Side-chain replacements in an antibody Fv modelled against a YCII-related protein

A glutamine on an exposed helix, with several heavy-chain residues gathered around it, marked the site on the target, a YCII-related domain-containing protein from Actinomycetes. None of the antibodies was made or assayed, and all structures and binding effects were computed.

Target sequence: MFHVLKSTYLQPPDIVNQTRPAHLEWLKGEVAAGRIVLAGRLEDETGAVLITGDISADEARAIVDDDPYTAAEVARYELTPFNGAFRAPGL

Starting Fv, numbered sequentially along each chain: VH: EVTLKESGPALVKPTQTLTLTCTFSGFSLDEKNADVGWIRQPPGKALEWLANIIWNDMKFYNPSLKNRLTISKDTSKNQVVLTMTNMDPVDTATYYCARIYSLEDDVWGQGTMVTVSS VL: DIQMTQSPSSLSASVGDRVTITCLASEDVFNDLAWYQQKPGKAPKLLIYAASKLQSGVPSRFSGSGSGTDYTLTISSLQPEDFATYYCQQYYEIPYTFGGGTKVEIK

Computed backbone of the complex, before any changes:
């Protein structure tokens, strides 16, 4: 299954940004491993959306639990599985 | 009122280690909004970010300098310390500590001039 | 590293003039862009964050605009106290990087 990982920021942007360098390093690692295939902040900057590759629900939970934002208590995630029936080349 | 002040030597010789201390008041390093950084400015040149340390002891360094920089905090003394090894004349600059990216205040110290020469 | 190219490097203007300073990032910084004012012998002062948001206590004649790689600081009516050097800074990713500065001189 593919997953939408929708984060909601729990702190103002300046506090979230304190942890952001660690969050970006974590994200680059997840993208390099193919576990996350697309990620970005929402236009209104209230959170972000991450799209996983084809992984298990337990793996998706482990990804969000390992986000430095989770440890710093500056974001929470909602996970939504979907079947990925239509994919761009390379997904 | 939030204040920060840099202290350390005004003159160091090439290859020596620089230790700078930022002493602050008006906030605690245990607060989740506590983010203290170091920035330098060579005479007549642009600012350069060096390092930050945040409330939970996460540390971030400029990658071009990471092998030379160490940042630490002492919450009991309200201090943040920057150590920079192997100083060179190109490191001559005014060094600032700051609490930056705060919604309420962007507060910088007055800066301390460090000259590196023989 | 994201390079910040600031222009012009200096300018002269009269009190009351509209002043525009530009900052070009080498890649998208997603509006994680700040503007600082620095007067001689003083530390920088934050004016604008998130590309367009005015810091508390900063006069409304200062404004920021832009997106992507192109950002602008505007002073709508230059005042005598506005002579300074202005810097843009990206804080999208480390190393945080600054523009080369724009020195604004009052005629």
């Amino acid at each position: 299954m593919f997953h939408v990982l929708k984060s909601t920021y729990l702190q103002p942007p300046d506090i979230v940004n304190q942890t952001r360098p660690a969050h970006l390093e974590w994200l680059k690692g997840e993208v390099a491993a193919g576990r996350i295939v697309l990620a970005g902040r929402l236009e209104d900057e209230t959170g972000a959306v991450l799209i996983t590759g084809d992984i298990s629900a337990d793996e998706a939970r482990a990804i969000v639990d390992d986000d430095p934002y989770t440890a710093a208590e500056v974001a929470r995630y909602e996970l939504t599985p979907f079947n990925g029936a239509f994919r761009a080349p390379g997904l | 009122e939030v204040t920060l002040k840099e202290s350390g030597p005004a003159l160091v010789k090439p290859t020596q280690t620089l230790t700078l201390t930022c002493t602050f008041s008006g906030f605690s390093l245990d607060e989740k909004n506590a983010d203290v950084g170091w920035i330098r400015q060579p005479p007549g040149k642009a600012l350069e970010w060096l390092a930050n340390i945040i409330w939970n002891d996460m540390k971030f360094y400029n990658p071009s300098l990471k092998n030379r920089l160490t940042i630490s905090k002492d919450t009991s003394k309200n201090q943040v310390v920057l150590t920079m090894t192997n100083m060179d004349p190109v490191d001559t600059a005014t060094y600032y500590c700051a609490r930056i990216y705060s919604l309420e205040d962007d507060v910088w110290g007055q800066g301390t001039m460090v000259t590196v020469s023989s | 590293d994201i390079q910040m190219t600031q222009s012009p490097s200096s300018l002269s203007a009269s009190v009351g003039d509209r002043v525009t300073i530009t900052c070009l990032a080498s890649e998208d910084v997603f509006n994680d862009l700040a503007w600082y004012q620095q007067k001689p012998g003083k530390a920088p002062k934050l004016l604008i964050y998130a590309a367009s948001k005015l810091q508390s206590g900063v006069p409304s004649r200062f404004s920021g605009s832009g997106s992507g790689t192109d950002y602008t600081l505007t002073i709508s009516s230059l005042q005598p106290e506005d002579f300074a050097t202005y810097y843009c800074q990206q804080y999208y990713e480390i190393p945080y990087t600054f523009g080369g500065g724009t020195k604004v001189e009052i005629k």

In the starting model, heavy-chain Asp35 and Ile54 lay against that glutamine, target Gln18. Heavy-chain Met58 met target Thr19, heavy-chain Phe60 covered target Pro21 and Ala22, and heavy-chain Leu103 engaged target Asp14. Light-chain Tyr92 and Ile94 rested on target Arg20 and Pro21, respectively, while light-chain Phe30 and Asp32 held target Arg41 and light-chain Glu93 paired with target Lys28. Each variant was ranked against the baseline, the best design up to that point, beginning with this one.

In silico, changing heavy-chain serine 102 to arginine, light-chain glutamate 93 to isoleucine and light-chain tyrosine 96 to isoleucine greatly lowered predicted affinity. Ser102 and Tyr96 had only grazed the target, whereas Glu93 had formed a salt bridge with target Lys28 that isoleucine cannot make. That loss was a plausible cause, although the variant gave no reliable model.

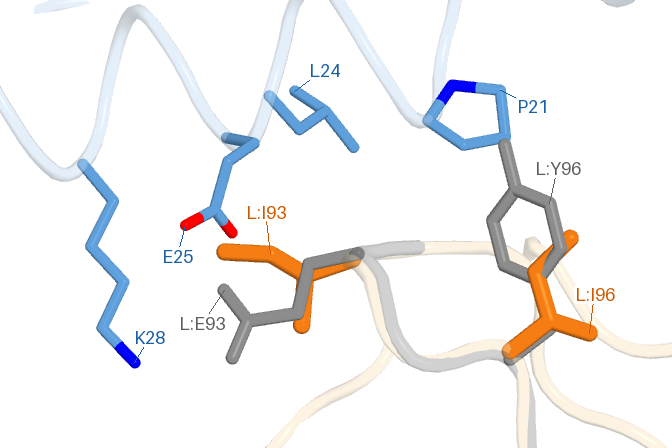
Light-chain glutamate 93 and tyrosine 96, each to isoleucine, near target Pro21 and Lys28, with the old binder overlaid on the new pose (old side chains gray, new ones orange, target residues blue). Dashes in these pictures mark polar contacts in a single prediction; a bond that most other predictions lack is treated as absent in the text.

A variant taking heavy-chain isoleucine 54 to leucine, heavy-chain leucine 103 to proline and light-chain isoleucine 94 to leucine was expected to bind far more weakly. The original residues had touched target Gln18, Asp14 and Pro21, respectively. Proline restricts the backbone and lacks an amide hydrogen, so it may have disrupted the backbone hydrogen bond to target Asp14, but the new pose was too uncertain to tell.

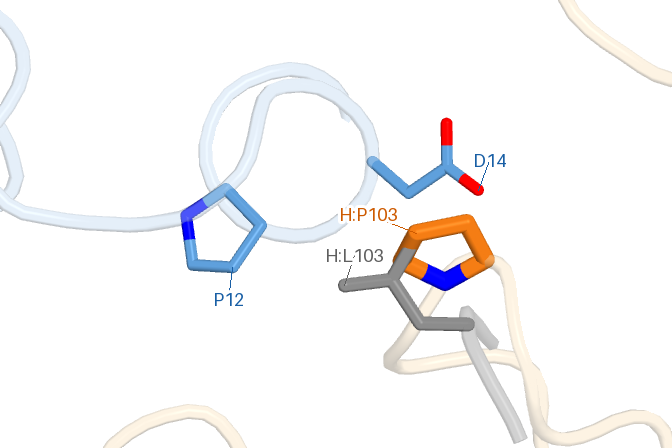
Heavy-chain leucine 103 to proline, beside target Pro12 and Asp14.

For the heavy-chain tyrosine 101 to leucine variant, predicted binding persisted about unchanged. Tyrosine had skimmed target Asp14, while leucine settled against target Gln18, and light-chain Asp32 gained a salt bridge with target Arg20. These added contacts brought no evident advantage, and the replacement was not kept.

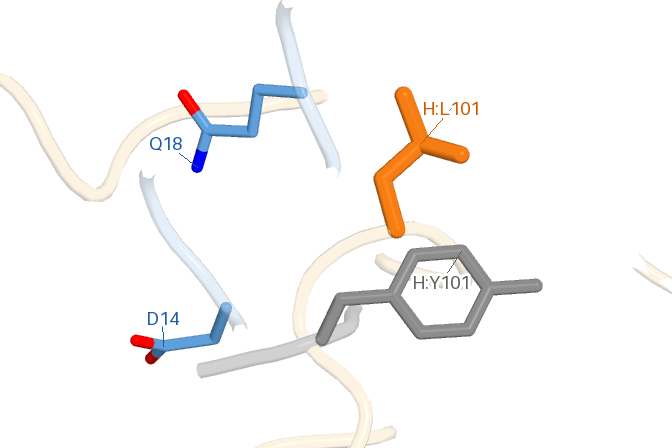
Heavy-chain tyrosine 101 to leucine, with target Asp14 and Gln18.

Computed affinity fell sharply on changing heavy-chain phenylalanine 60 to glutamine. The aromatic ring had covered target Pro21 and Ala22, a small nonpolar patch on the helix. A flexible, polar amide was probably a poor partner for that surface, and the antibody could no longer be placed with confidence.

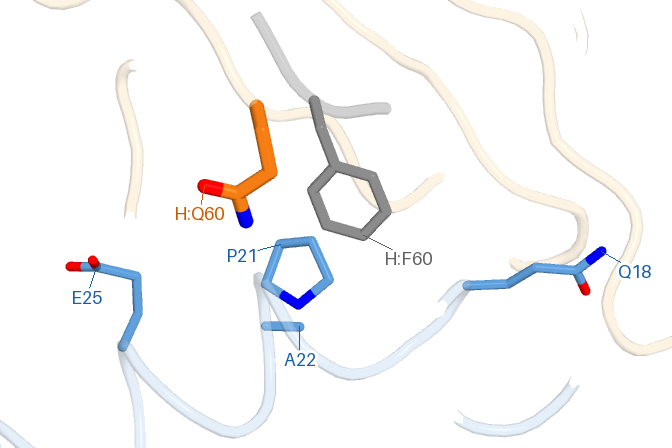
Heavy-chain phenylalanine 60 to glutamine, near target Pro21 and Ala22.

Much weaker binding was expected after changing heavy-chain asparagine 33 to aspartate, heavy-chain serine 102 to asparagine and light-chain aspartate 32 to asparagine. Both heavy-chain residues had made only marginal contact, but the light-chain replacement removed the charge that paired with target Arg41. With no dependable structure, the effect of that loss could not be separated from the other changes.

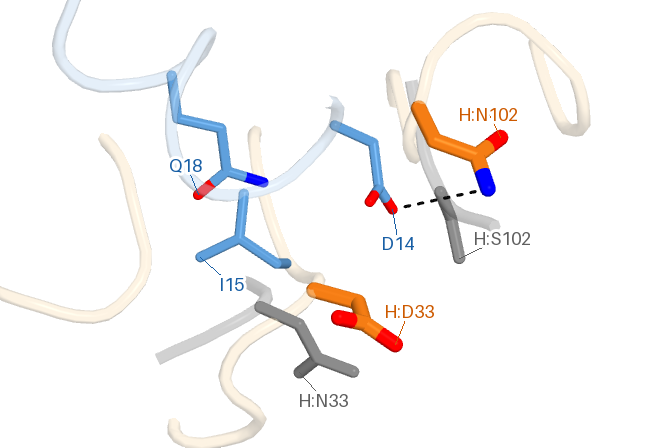
Heavy-chain asparagine 33 to aspartate and serine 102 to asparagine, with target Asp14, Ile15 and Gln18.

For the light-chain glutamate 93 to aspartate variant, predicted binding improved, and it became the baseline. Aspartate, shorter by a methylene group, kept the salt bridge with target Lys28 and also lay against target Leu24, as light-chain Tyr92 now did. Light-chain Asp32 switched its salt bridge from target Arg41 to Arg20, light-chain Tyr91 gained a backbone hydrogen bond to target Arg20, and light-chain Phe30 lost its bond to target Arg41. The shorter acid may have let the loop sit closer to the helix while preserving the charge pair.

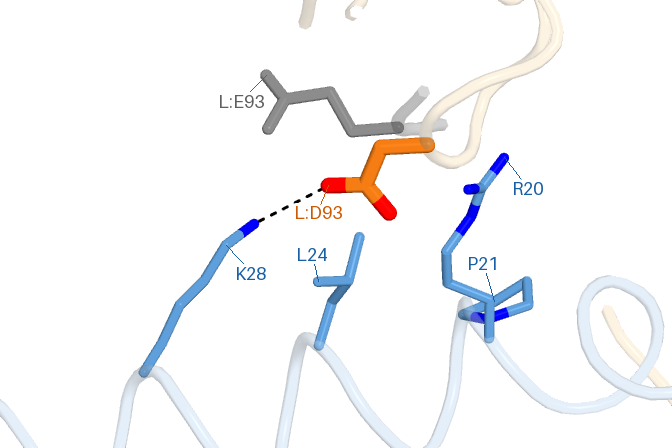
Light-chain glutamate 93 to aspartate, with target Arg20, Leu24 and Lys28.

In silico, heavy-chain asparagine 33 to threonine, isoleucine 54 to valine and phenylalanine 60 to tryptophan together reduced predicted affinity severely. Valine shortened a side chain that had leaned on target Gln18, and tryptophan may have been too bulky over target Pro21 and Ala22. No trustworthy pose emerged to support either explanation.

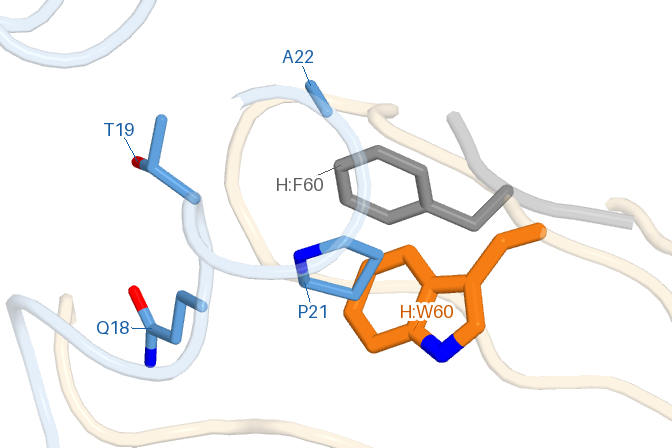
Heavy-chain phenylalanine 60 to tryptophan, near target Thr19, Pro21 and Ala22.

The heavy-chain alanine 34 to glycine variant was expected to bind about as tightly as the baseline. Either residue only brushed target Gln18, suggesting that the methyl group contributed little. Light-chain Phe30 and Asp32 recovered their contacts with target Arg41, while heavy-chain Lys32 lost its packing against target Ile15. The baseline retained alanine.

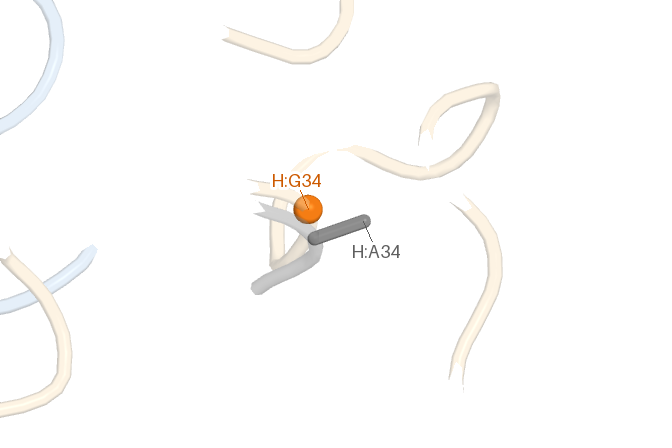
Heavy-chain alanine 34 to glycine, with no target residue near enough to be drawn.

With heavy-chain aspartate 35 to tyrosine, heavy-chain isoleucine 54 to glutamine and light-chain aspartate 32 to glutamine, predicted binding deteriorated greatly. The heavy-chain replacements put a large ring and a polar amide where smaller or less polar groups had lain against target Gln18. The light-chain replacement neutralized the partner of target Arg20. Crowding or lost charge could each have contributed, but the complex was not modelled reliably.

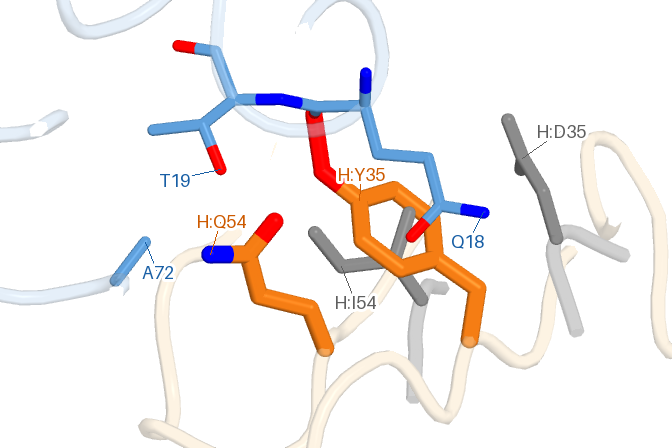
Heavy-chain isoleucine 54 to glutamine and aspartate 35 to tyrosine, with target Gln18, Thr19 and Ala72.

Changing light-chain phenylalanine 30 to arginine lowered computed affinity steeply and left the pose uncertain. Phenylalanine had made only glancing contact with target Arg41 in the baseline, so lost contacts did not explain the size of the effect. Repulsion between the arginines was one possibility, and a role for the ring in shaping its own loop was another.

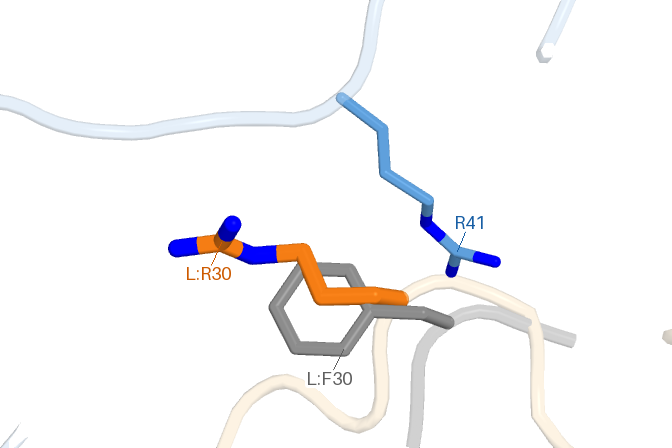
Light-chain phenylalanine 30 to arginine, beside target Arg41.

The variant combining heavy-chain serine 102 to proline, light-chain tyrosine 91 to glutamate and light-chain aspartate 93 to methionine was expected to bind much more weakly. Proline, like serine, hardly reached target Asp14. Glutamate lost the backbone hydrogen bond to target Arg20, and methionine gave up the salt bridge with target Lys28 and most of the contact with Leu24. Heavy-chain Lys32 also left target Ile15. A new backbone hydrogen bond from heavy-chain Asn33 to target Gln18 apparently did not compensate.

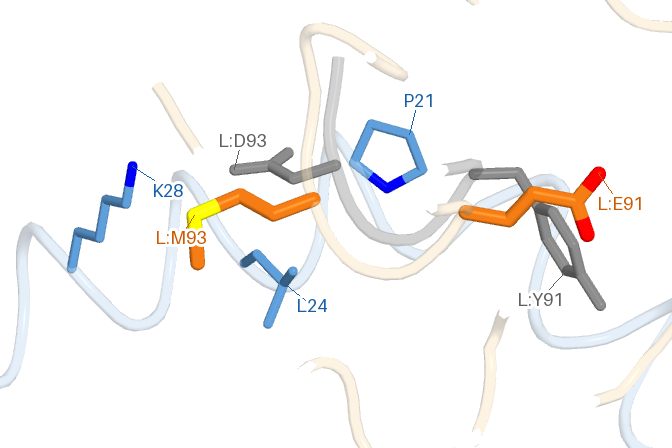
Light-chain aspartate 93 to methionine and tyrosine 91 to glutamate, with target Pro21, Leu24 and Lys28.

For the light-chain aspartate 93 to serine variant, predicted binding worsened sharply, and no credible pose remained. Serine is small and polar but cannot replace the salt bridge that aspartate made with target Lys28. This single replacement suggested that the position needed negative charge, and that shortness alone was insufficient.

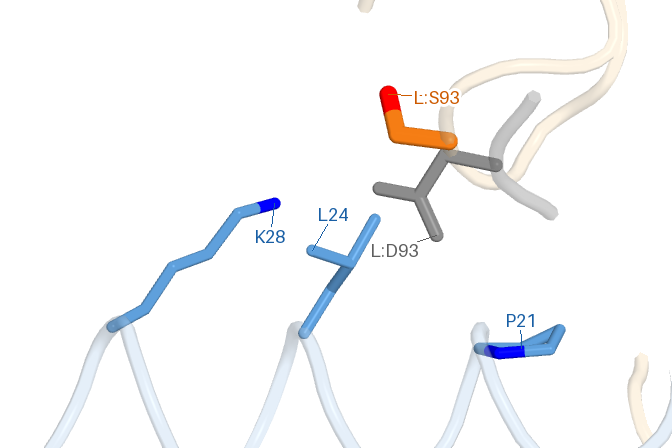
Light-chain aspartate 93 to serine, near target Leu24 and Lys28.

In silico, heavy-chain serine 102 to arginine left predicted affinity essentially unaltered, and it was not adopted. Both residues made only slight contact with target Asp14, and no salt bridge formed despite the opposite charges. Heavy-chain Lys32 lost its contact with target Ile15 at little apparent cost. Although the baseline had since changed, this tolerance pointed to the light-chain replacements as the likelier problem in the first variant.

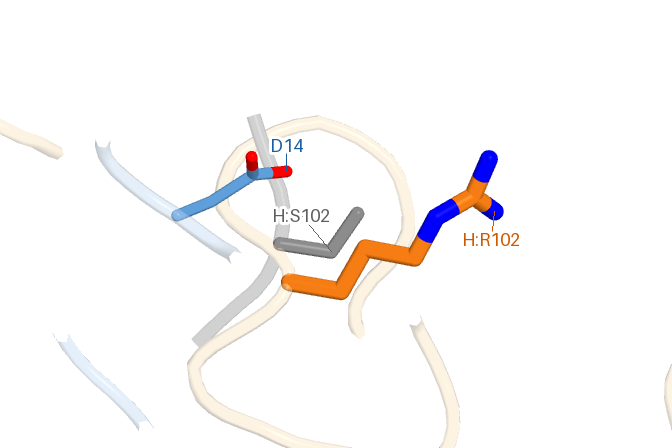
Heavy-chain serine 102 to arginine, beside target Asp14.

Far weaker binding was expected for heavy-chain phenylalanine 60 to valine, tyrosine 101 to histidine and serine 102 to asparagine. Valine still met target Pro21 and Ala22, histidine hydrogen-bonded to target Gln18, and asparagine found no stable partner. Heavy-chain Lys32 traded its contacts with target Ile15 and Gln18 for a salt bridge with target Glu73. Heavy-chain Asn33 and Trp55 gained contacts with target Gln18 and Ala72, respectively, while light-chain Tyr92 left target Leu24. This mixture did not clearly explain the result, though valine probably covered the nonpolar patch less fully than the ring.

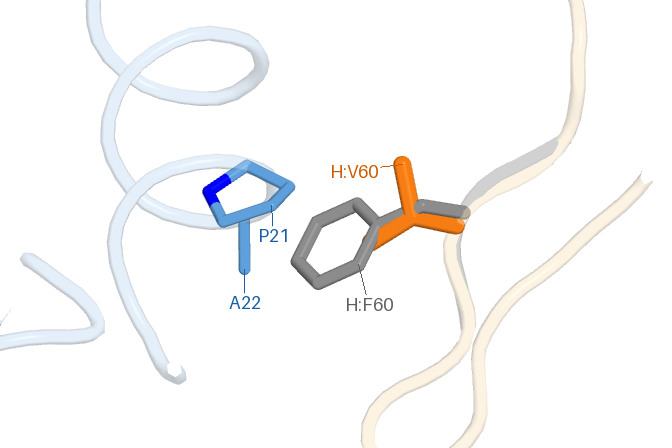
Heavy-chain phenylalanine 60 to valine at target Pro21 and Ala22, with the old binder overlaid on the new pose.

With heavy-chain alanine 34 to asparagine, heavy-chain serine 102 to asparagine and light-chain aspartate 93 to valine, predicted binding declined severely, and the pose was unresolved. The heavy-chain positions had scarcely touched the target. Valine removed the charge facing target Lys28, which by analogy with serine could have sufficed, although a cost from enlarging heavy-chain residue 34 was not excluded.

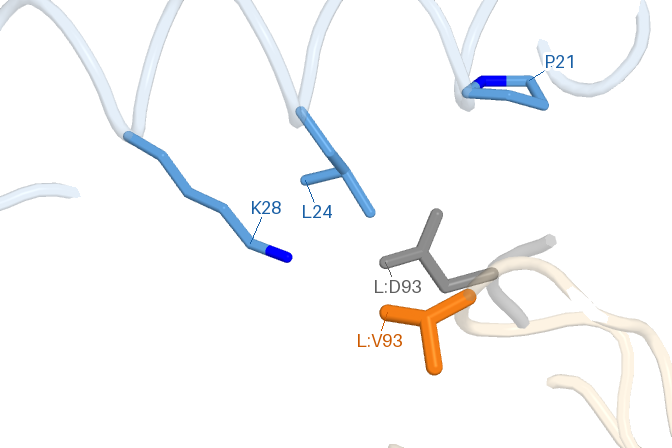
Light-chain aspartate 93 to valine, with target Pro21, Leu24 and Lys28.

Computed affinity dropped greatly with heavy-chain phenylalanine 60 to methionine, light-chain tyrosine 92 to asparagine and light-chain isoleucine 94 to proline. The original side chains had together covered target Arg20, Pro21, Ala22 and Leu24. Removing both rings and constraining the light-chain loop probably undermined that packing, but no convincing model was obtained and the individual effects remained unknown.

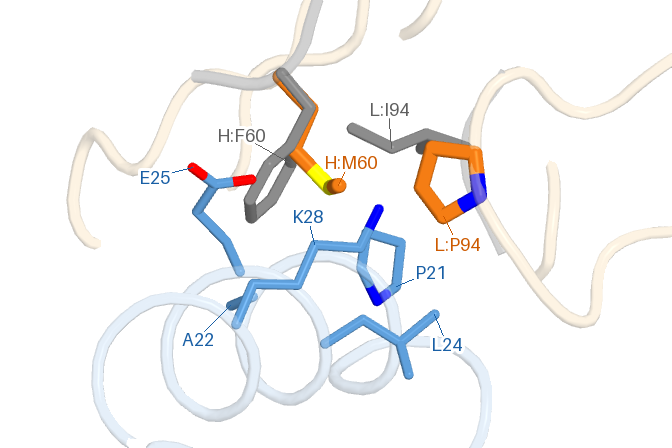
Heavy-chain phenylalanine 60 to methionine and light-chain isoleucine 94 to proline near target Pro21, Ala22 and Leu24, with the old binder overlaid on the new pose.

The variant with heavy-chain asparagine 33 to glycine, heavy-chain alanine 34 to glycine and light-chain tyrosine 91 to aspartate was expected to bind far more tightly, and it became the baseline. Where asparagine had only skirted target Ile15 and Gln18, Gly33 made a backbone hydrogen bond to Gln18, and heavy-chain Lys32 gave up its own. Heavy-chain Trp55 gained a hydrogen bond to target Gln18 and packing against Ala72, and heavy-chain Ile54 reached target Thr19. Light-chain Asp91 preserved the backbone hydrogen bond to target Arg20.

The glycines may have let the loop fit more closely around target Gln18, and the aspartate may have complemented the charge of target Arg20. No single replacement could be credited. Heavy-chain Gly34 had been neutral alone, and the backbone bond from heavy-chain residue 33 had also appeared in poorly ranked variants.

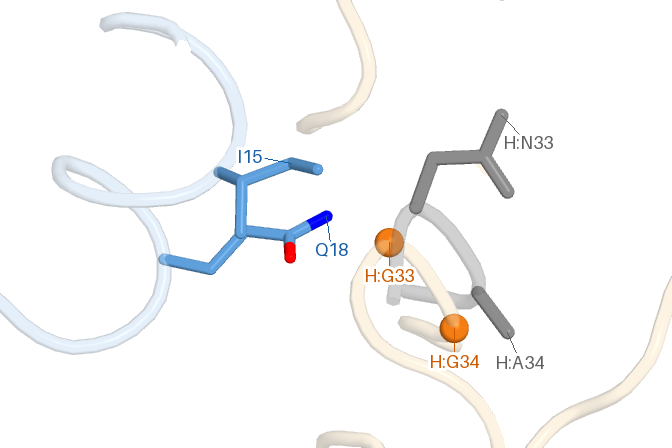
Heavy-chain asparagine 33 and alanine 34, each to glycine, with target Ile15 and Gln18.

This design ranked best overall and far above the start, with a predicted interface of moderate confidence. Its replacements were heavy-chain Gly33 and Gly34 and light-chain Asp91 and Asp93.

Final Fv: VH: EVTLKESGPALVKPTQTLTLTCTFSGFSLDEKGGDVGWIRQPPGKALEWLANIIWNDMKFYNPSLKNRLTISKDTSKNQVVLTMTNMDPVDTATYYCARIYSLEDDVWGQGTMVTVSS VL: DIQMTQSPSSLSASVGDRVTITCLASEDVFNDLAWYQQKPGKAPKLLIYAASKLQSGVPSRFSGSGSGTDYTLTISSLQPEDFATYYCQQDYDIPYTFGGGTKVEIK

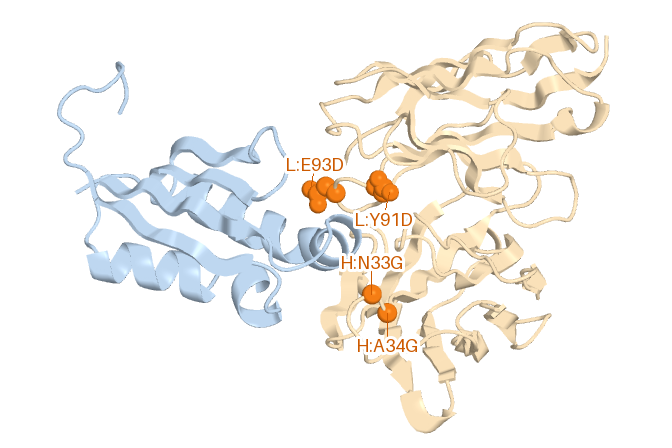
The whole final complex, with the target pale blue, the binder pale orange and side chains differing from the start as orange spheres.

Overall, the predictions favored a binder matched to the changing chemistry of the target helix from Gln18 to Lys28. Around target Gln18 and Thr19, they favored hydrogen bonds from the heavy-chain Gly33 backbone and Trp55, supported by packing from heavy-chain Asp35, Ile54 and Met58. Target Pro21 and Ala22 were best served by nonpolar cover from heavy-chain Phe60, with light-chain Ile94 alongside, while the ring of light-chain Tyr92 spanned target Arg20 and Leu24. The basic residues suited acidic partners: light-chain Asp32, and possibly Asp91, for target Arg20, and an acid at light-chain position 93 for target Lys28, with aspartate preferred to glutamate.

The clearest changes to avoid, each predicted to be costly alone, were uncharged serine at light-chain position 93, polar glutamine at heavy-chain position 60 and arginine at light-chain position 30. Single replacements at heavy-chain positions 34, 101 and 102 made little difference, and additional modelled contacts did not by themselves ensure better predicted binding.